User: How does an antibody hold a helix that mixes exposed leucine and tryptophan with both acidic and basic side chains? That is the problem at this site, which also takes in a neighboring strand and the chain's charged tail. The target is the transcriptional coactivator p15 (PC4) C-terminal domain-containing protein from Nitrospira, and the binder is an antibody Fv.

Target sequence: MAPQDKKPKPVTTLRCSGIKASIWKNEGMNGPFYNVTVTRSYKGQDGVWKNSESFGLADLEALLVVAQQAKLWVTERSER

Starting design: VH: QVQLQESGPGLVKPSQTLSLTCSFSGFSLTKNYVRVGWIRQPSGKGLEWLAYIKANDKKFYNPSLKSRLTISKDTSKNQVSLKITSVTAADTAVYFCARVEDFASDYWGQGTLVTVSS VL: DIQMTQSTSSLSASVGDRVTITCRASQRINNVVAWYQQKPGKAVKLLIYYANNLYSGVPSRFSGSGSGTDYTLTISSLQQEDFATYFCQQGDLNTYTFGQGTKLEIK

Computed backbone of the complex, before any changes:
């Protein structure tokens, strides 16, 4: 019930076209660390926005872009 | 609230060293993903990035000007300083201090005019 | 060295128009692009970062788009207060490069 609904919210999201990178902050024994999830957002026939974890050829350039942006973002926040 | 304020000499003679100080408030330069740096604008012209500095003292310079630039900080005073050696008329500009996060300058000072004139 | 080119130095438009300002990078830059507004006598304002993220407090009529080498700032319905000069900027871990600016004049 509540524990399964208690996911941390992303600290930021980065977008290119319909591709979204969500960045999640976690606390570890050696300080904070980050994880990145990537989804494709699209508007269904019902007008509702939905997410997919599959990418067609047309989406792959945007996937590379958000991944690189996320890498830069995490690199800056991981530097000692 | 975040504020940045530039302080400079106003007038500098050719061949001298131009020294600028940025004093800021509403944040401290303590996180390595925040940078404070300098951007200049000659009258009627575009913006030119000069340098920025991180909390860990890592420094970055515009390559075309690097041999003449020195950036430094005083963390306890919330100050960042820039020196430009061997100035010429081409260094006449409004000089801005800016805070950088996520590779964008999200807060800017009002700028200070420096004129290089004999 | 990466150059950012704004091919239009001056642009005239009327209140209510859709305005698009373009910026081209000399090579692919992974969408690390910001857009700024500069008005005489006022502090420079950040509008857009990471090519398409609206900065906090910026009106929703402003938007950014593009990828690879070609980037755009769009004002969907021009307001009188949008008279200003607009700059694009590329940045990464080591570099910052500004475009030359586009002056937007409102008729």
């Amino acid at each position: 019930m509540a524990p399964q609904d208690k996911k941390p919210k992303p600290v930021t999201t980065l977008r290119c076209s319909g591709i979204k990178a969500s960045i999640w902050k976690n606390e570890g024994m050696n300080g904070p660390f980050y994880n990145v999830t990537v989804t494709r957002s699209y508007k269904g026939q019902d007008g509702v926005w939905k997410n997919s974890e599959s990418f067609g050829l047309a989406d792959l350039e945007a996937l590379l872009v958000v991944a690189q942006q996320a890498k830069l973002w995490v690199t800056e926040r991981s530097e000692r | 609230q975040v504020q940045l304020q530039e302080s400079g000499p106003g007038l500098v003679k050719p061949s001298q060293t131009l020294s600028l100080t940025c004093s800021f408030s509403g944040f401290s330069l303590t996180k390595n993903y925040v940078r404070v740096g300098w951007i200049r604008q000659p009258s009627g012209k575009g913006l030119e990035w000069l340098a920025y500095i991180k909390a860990n003292d890592k420094k970055f310079y515009n390559p075309s000007l690097k041999s003449r630039l020195t950036i430094s900080k005083d963390t306890s005073k919330n100050q960042v300083s820039l020196k430009i050696t061997s100035v010429t008329a081409a260094d006449t500009a409004v000089y801005f201090c800016a805070r950088v996060e996520d590779f964008a300058s999200d807060y800017w000072g009002q700028g200070t005019l420096v004129t290089v004139s004999s | 060295d990466i150059q950012m080119t704004q091919s239009t130095s001056s642009l005239s438009a009327s209140v209510g128009d859709r305005v698009t300002i373009t910026c081209r990078a000399s090579q692919r830059i992974n969408n690390v692009v910001a857009w700024y507004q500069q008005k005489p006598g006022k502090a420079v304002k950040l509008l857009i970062y990471y090519a398409n993220n609206l900065y906090s407090g910026v009106p929703s009529r402003f938007s950014g788009s593009g990828s690879g080498t070609d980037y755009t700032l769009t004002i969907s319905s021009l307001q009188q207060e949008d008279f200003a000069t607009y700059f694009c900027q590329q940045g990464d871990l080591n570099t910052y490069t500004f475009g030359q600016g586009t002056k937007l004049e409102i008729k």

Model: It has to cover the nonpolar surface while finding partners for polar groups that lose their water. Every structure and every effect on binding described here comes from computation rather than measurement. Numbering is sequential along each chain, and residues called heavy or light belong to the antibody.

In the starting model, the heavy chain meets the end of the helix and the tail, around target Glu76, Arg77 and Glu79. The light chain lies along the helix from target Glu61 to Glu76 and reaches the strand at target Leu14 and Arg15. This design is the running best to begin with.

User: What does heavy Asp102Ser, in CDR-H3, do?

Model: Computed binding goes down sharply. The aspartate forms a salt bridge with target Arg77 and a hydrogen bond with target Trp73. Serine is shorter and neutral, so it probably cannot fill that role, though this variant's structure is too uncertain to show its contacts.

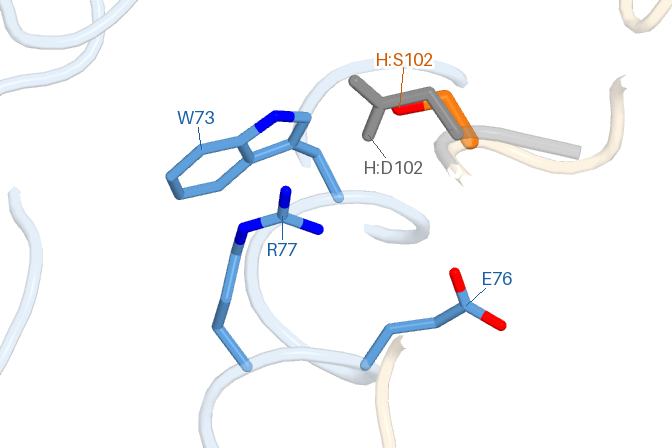
Heavy Asp102Ser near target Trp73, Glu76 and Arg77, with the old side chain gray, the new one orange and target residues blue. Each close-up shows one of several predicted models, with close polar atoms joined by dashes; the discussion ignores those that don't recur across predictions.

User: And heavy Phe103His, next door?

Model: The modelled interface deteriorates. Phenylalanine rests against target Leu72 and Glu76, whereas histidine keeps only Leu72. Light Leu93 also loses its packing against target Thr75 and Glu76, although heavy Asn32 gains some against target Glu79. A smaller, more polar ring seems to cover this face of the helix less well.

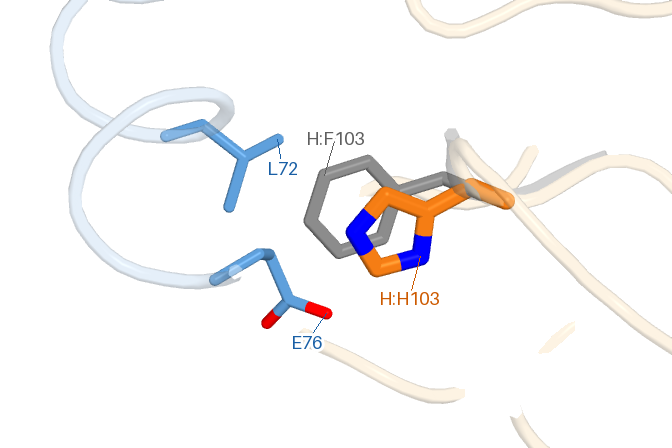
Heavy Phe103His beside target Leu72 and Glu76.

User: How does heavy Asp102Met fare?

Model: This variant is expected to be a weaker binder than the running best. Its placement is unreliable, but methionine has no carboxylate to offer target Trp73 and Arg77. Since a small polar residue and a long nonpolar one both fall short, the negative charge is probably what matters.

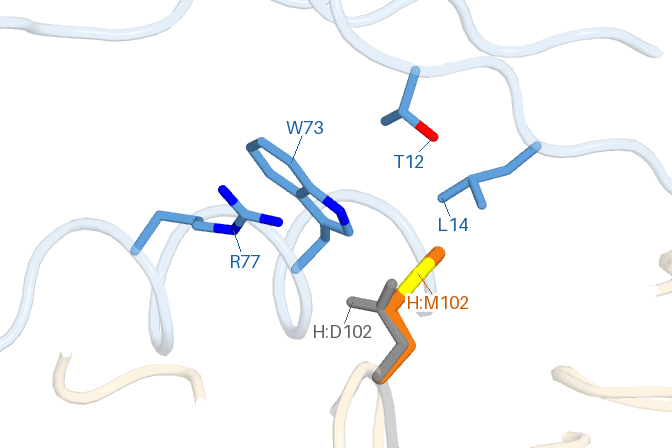
Heavy Asp102Met with target Thr12, Leu14, Trp73 and Arg77.

User: What about heavy Asn56Trp, in CDR-H2?

Model: The substitution is computed to be unfavorable. Asparagine hydrogen-bonds to target Glu79 and the backbone of target Arg80. A bulky indole may be unable to reproduce those bonds, but the prediction does not settle where it goes.

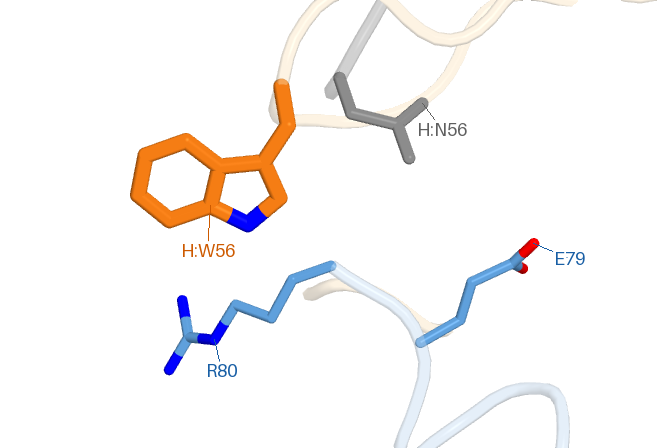
Heavy Asn56Trp near target Glu79 and Arg80.

User: What happens with heavy Arg35Lys, in CDR-H1?

Model: Computed binding goes down. Arginine makes a salt bridge with target Glu76, and no dependable arrangement emerges for lysine. The charge is unchanged, which suggests that arginine's reach or its broad hydrogen-bonding tip counts here.

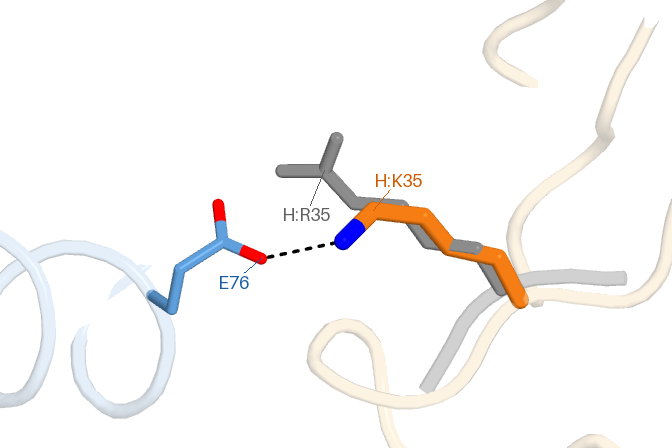
Heavy Arg35Lys with target Glu76.

User: And heavy Asn32Lys, in the same loop?

Model: A weaker binder is expected. Asparagine hydrogen-bonds to the backbone of target Glu79. Lysine's contacts are uncertain, but a long, flexible side chain may be a poor replacement for a short amide aimed at the main chain.

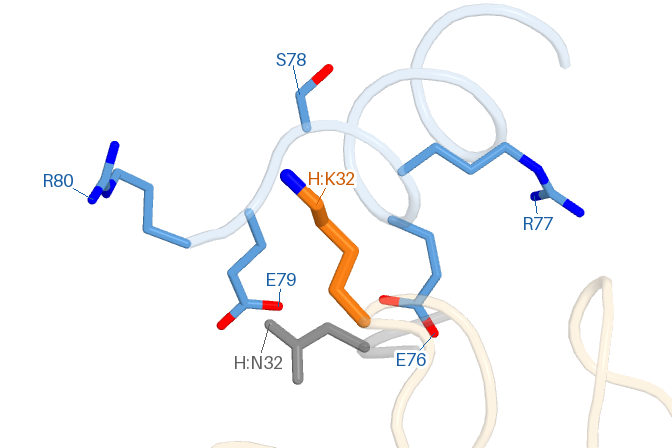
Heavy Asn32Lys alongside target Glu76 through Arg80.

User: How about heavy Asn32Tyr?

Model: The modelled interface deteriorates severely. Again there is no trustworthy structure to show what replaces the backbone bond. Lysine and tyrosine are both larger than asparagine, so limited room by the target's tail is a plausible reason. The starting design remains the running best.

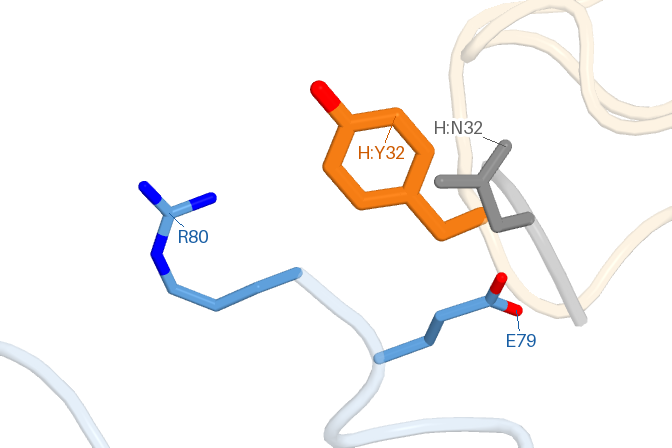
Heavy Asn32Tyr near target Glu79 and Arg80.

User: What does light Ala51Val, in CDR-L2, do?

Model: Computed binding goes up, and this variant becomes the running best. Alanine has no consistent target contact, and valine only grazes target Gln69. Nearby, however, light Asn30 gains packing against target Leu72, and light Asn31 gains a hydrogen bond to target Gln68. The added bulk may act indirectly, settling CDR-L1 against the helix.

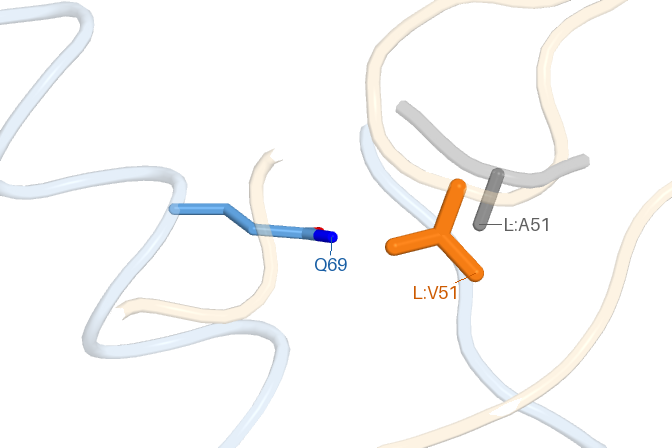
Light Ala51Val beside target Gln69.

User: With that carried forward, what about light Ile29Val, in CDR-L1?

Model: It is computed to be unfavorable. Isoleucine brushes target Gln68, while valine has no lasting contact. Light Asn30 picks up packing against Gln68, but light Asn31 loses its hydrogen bond to that residue, and heavy Lys58 loses packing against target Glu79. Trimming the side chain may shift how the loop presents its neighbors.

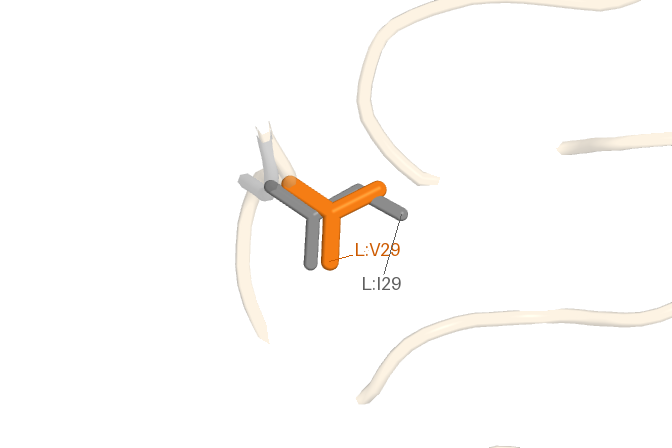
Light Ile29Val, with no target residue near enough to be drawn.

User: And light Ile29Thr?

Model: The modelled interface improves, so threonine joins light Val51 in the running best. Like isoleucine, it only skims target Gln68, but light Tyr50 gains a hydrogen bond to the backbone of target Trp73. Threonine and valine are similar in size, so shrinking alone cannot explain the gain. The hydroxyl may favor a different seating of the light chain, though the local contacts do not show how.

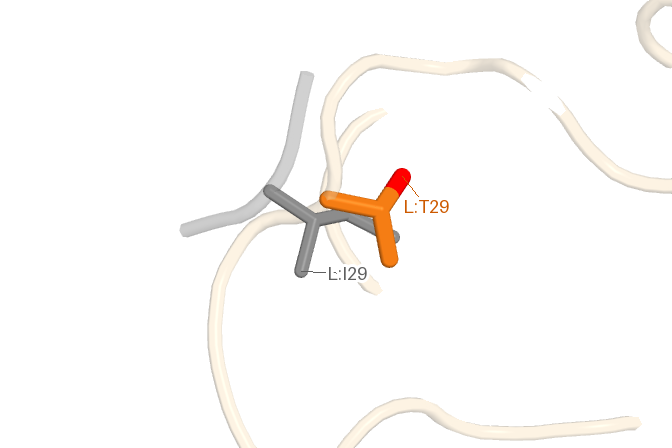
Light Ile29Thr, with no target residue within drawing range.

User: What comes of heavy Val100Thr, in CDR-H3?

Model: Computed binding stays about level, and valine is retained. Neither residue contacts the target consistently, so the new hydroxyl has no evident partner across the interface.

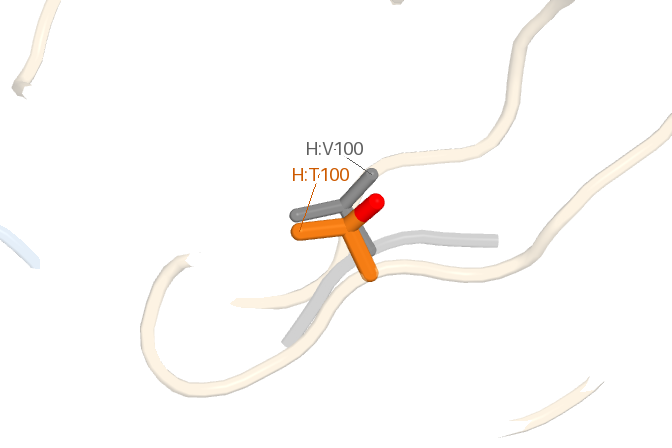
Heavy Val100Thr, with no target residue close enough to appear.

User: How does heavy Lys58Arg, in CDR-H2, compare?

Model: The substitution is computed to be neutral, so lysine stays. Both side chains lie against target Glu79 and form a salt bridge with it. Either positive group appears to serve.

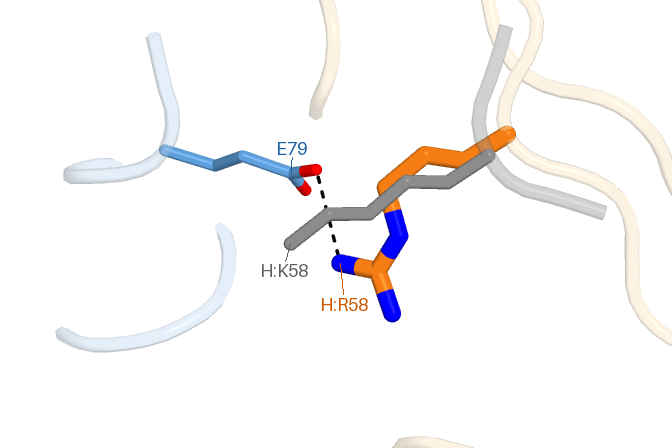
Heavy Lys58Arg with target Glu79.

User: What about light Asn52Glu, in CDR-L2?

Model: Predicted binding hardly moves, and the running best is unchanged. Asparagine hydrogen-bonds to the backbone of target Arg15. Glutamate instead lies against target Arg15 and Cys16 and bonds to the backbone of target Ser17. Light Asn53 takes over the Arg15 backbone bond and packs against target Leu14, while light Tyr50 loses its bond to target Trp73. The gains and losses seem to cancel.

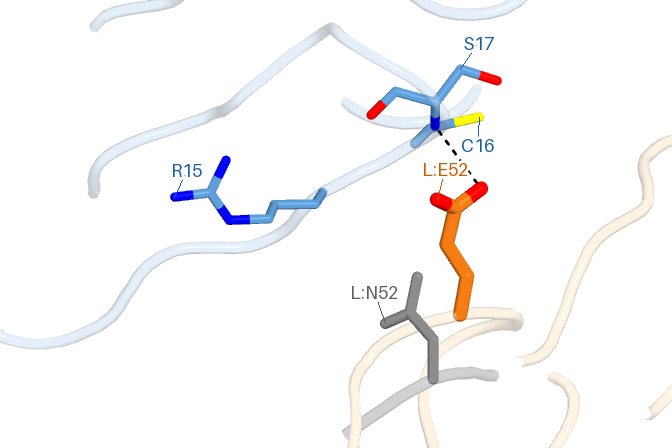
Light Asn52Glu near target Arg15, Cys16 and Ser17.

User: And heavy Lys54His, in CDR-H2?

Model: This variant is expected to be a much weaker binder. Lysine forms salt bridges with target Glu76 and Glu79, whereas histidine, shorter and mostly uncharged, holds no stable contact. Light Leu93 gains packing against Glu76, but heavy Lys58 loses its packing against Glu79, and light Tyr50 its bond to target Trp73. Taking a positive charge away from the glutamates is probably the main cost.

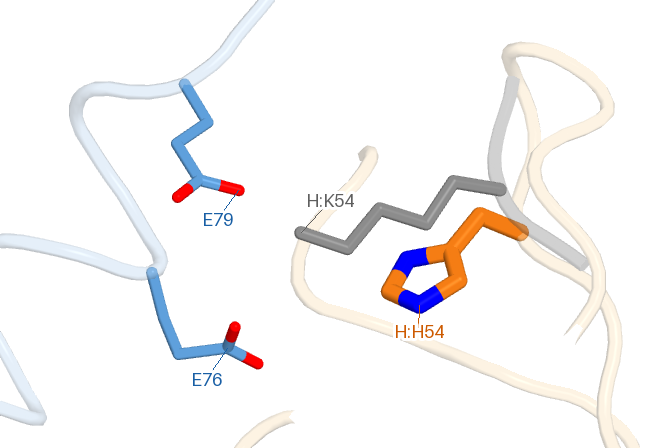
Heavy Lys54His with target Glu76 and Glu79.

User: What does light Asn53Lys, in CDR-L2, do?

Model: It is computed to be favorable and enters the running best. Asparagine makes only glancing contact with target Thr13 and Leu14, while lysine hydrogen-bonds to the Thr13 backbone, presumably thanks to its longer reach. Elsewhere, heavy Asp102 recovers the hydrogen bond to target Trp73 seen in the starting model, and heavy Lys58 gives up packing against target Glu79.

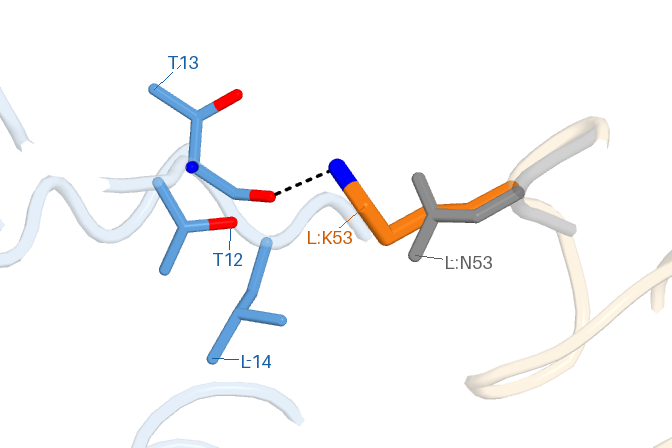
Light Asn53Lys beside target Thr12, Thr13 and Leu14.

User: How does light Asn30Gln, in CDR-L1, fare?

Model: The modelled interface is about as good as before, and asparagine stays. The longer amide keeps the packing against target Leu72 and extends it to target Gln68, but that added contact brings no clear benefit.

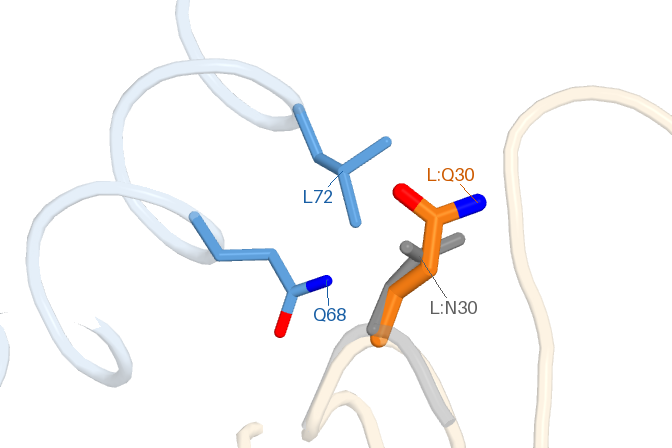
Light Asn30Gln near target Gln68 and Leu72.

User: What happens with heavy Lys54Arg?

Model: Computed binding is essentially unchanged, so lysine is kept. Arginine preserves the salt bridges to target Glu76 and Glu79 and also leans on Glu79. Around that glutamate, heavy Asn32 gains packing and heavy Asn56 a hydrogen bond, while heavy Lys58 loses its salt bridge. Set beside histidine, this suggests that the position needs a long, positively charged side chain.

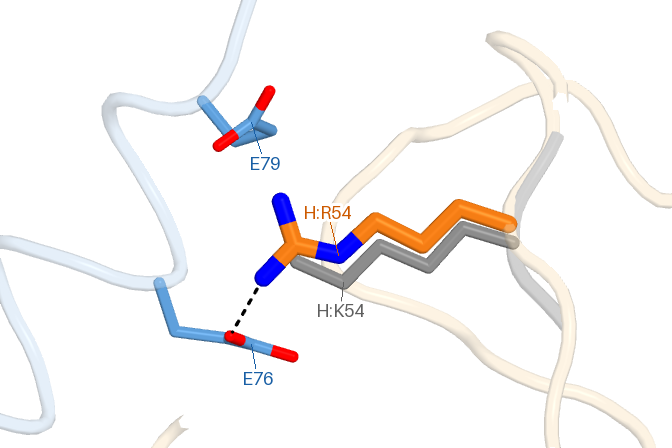
Heavy Lys54Arg with target Glu76 and Glu79.

User: And light Arg28Lys, in CDR-L1?

Model: The variant is expected to bind about equally well and is not carried forward. Arginine forms a salt bridge with target Glu61, while lysine makes no persistent contact. That bridge seems to contribute little, perhaps because water competes for it at the edge of the site.

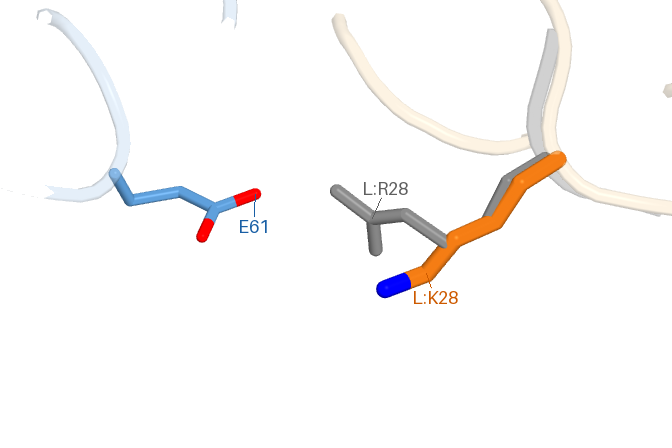
Light Arg28Lys with target Glu61.

User: Which design is best overall?

Model: The one combining light Ile29Thr, Ala51Val and Asn53Lys with the original heavy chain. It is expected to be a much stronger binder than the start, and its interface is predicted with confidence.

Final design: VH: QVQLQESGPGLVKPSQTLSLTCSFSGFSLTKNYVRVGWIRQPSGKGLEWLAYIKANDKKFYNPSLKSRLTISKDTSKNQVSLKITSVTAADTAVYFCARVEDFASDYWGQGTLVTVSS VL: DIQMTQSTSSLSASVGDRVTITCRASQRTNNVVAWYQQKPGKAVKLLIYYVNKLYSGVPSRFSGSGSGTDYTLTISSLQQEDFATYFCQQGDLNTYTFGQGTKLEIK

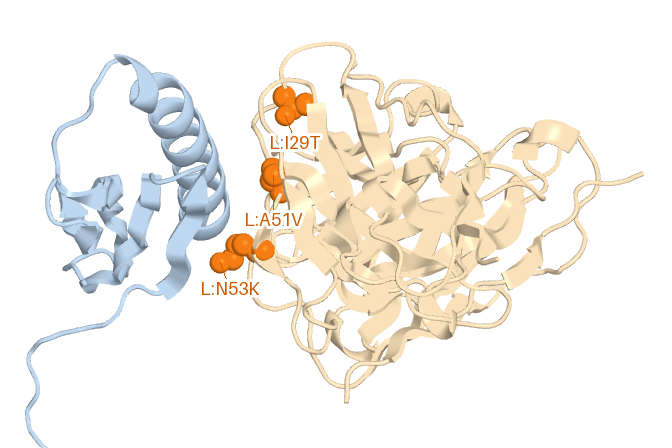
The whole final complex, with the target pale blue, the binder pale orange and the side chains from light Ile29Thr, Ala51Val and Asn53Lys as orange spheres.

User: So what does this target want from a binder?

Model: The predictions favor matched charges around the end of the helix. That means aspartate at heavy 102 for target Trp73 and Arg77, arginine at heavy 35 for target Glu76, and lysine or arginine at heavy 54 and 58 for the acidic patch of target Glu76 and Glu79. Compact asparagines suit heavy 32 and 56, both bonding to the backbone of target Arg80 in the final model. Heavy Phe103 covers target Leu72, alongside light Val32 and Leu93.

On the light chain, they favor lysine at 53 to reach the strand's backbone, plus valine at 51 and threonine at 29, which seem to help light Asn31 and Tyr50 engage the helix. They argue against removing the charge at heavy 54 or 102, putting large side chains at heavy 32 or 56, and assuming that a similar residue is safe, as lysine at heavy 35, histidine at heavy 103 and valine at light 29 all lower computed binding.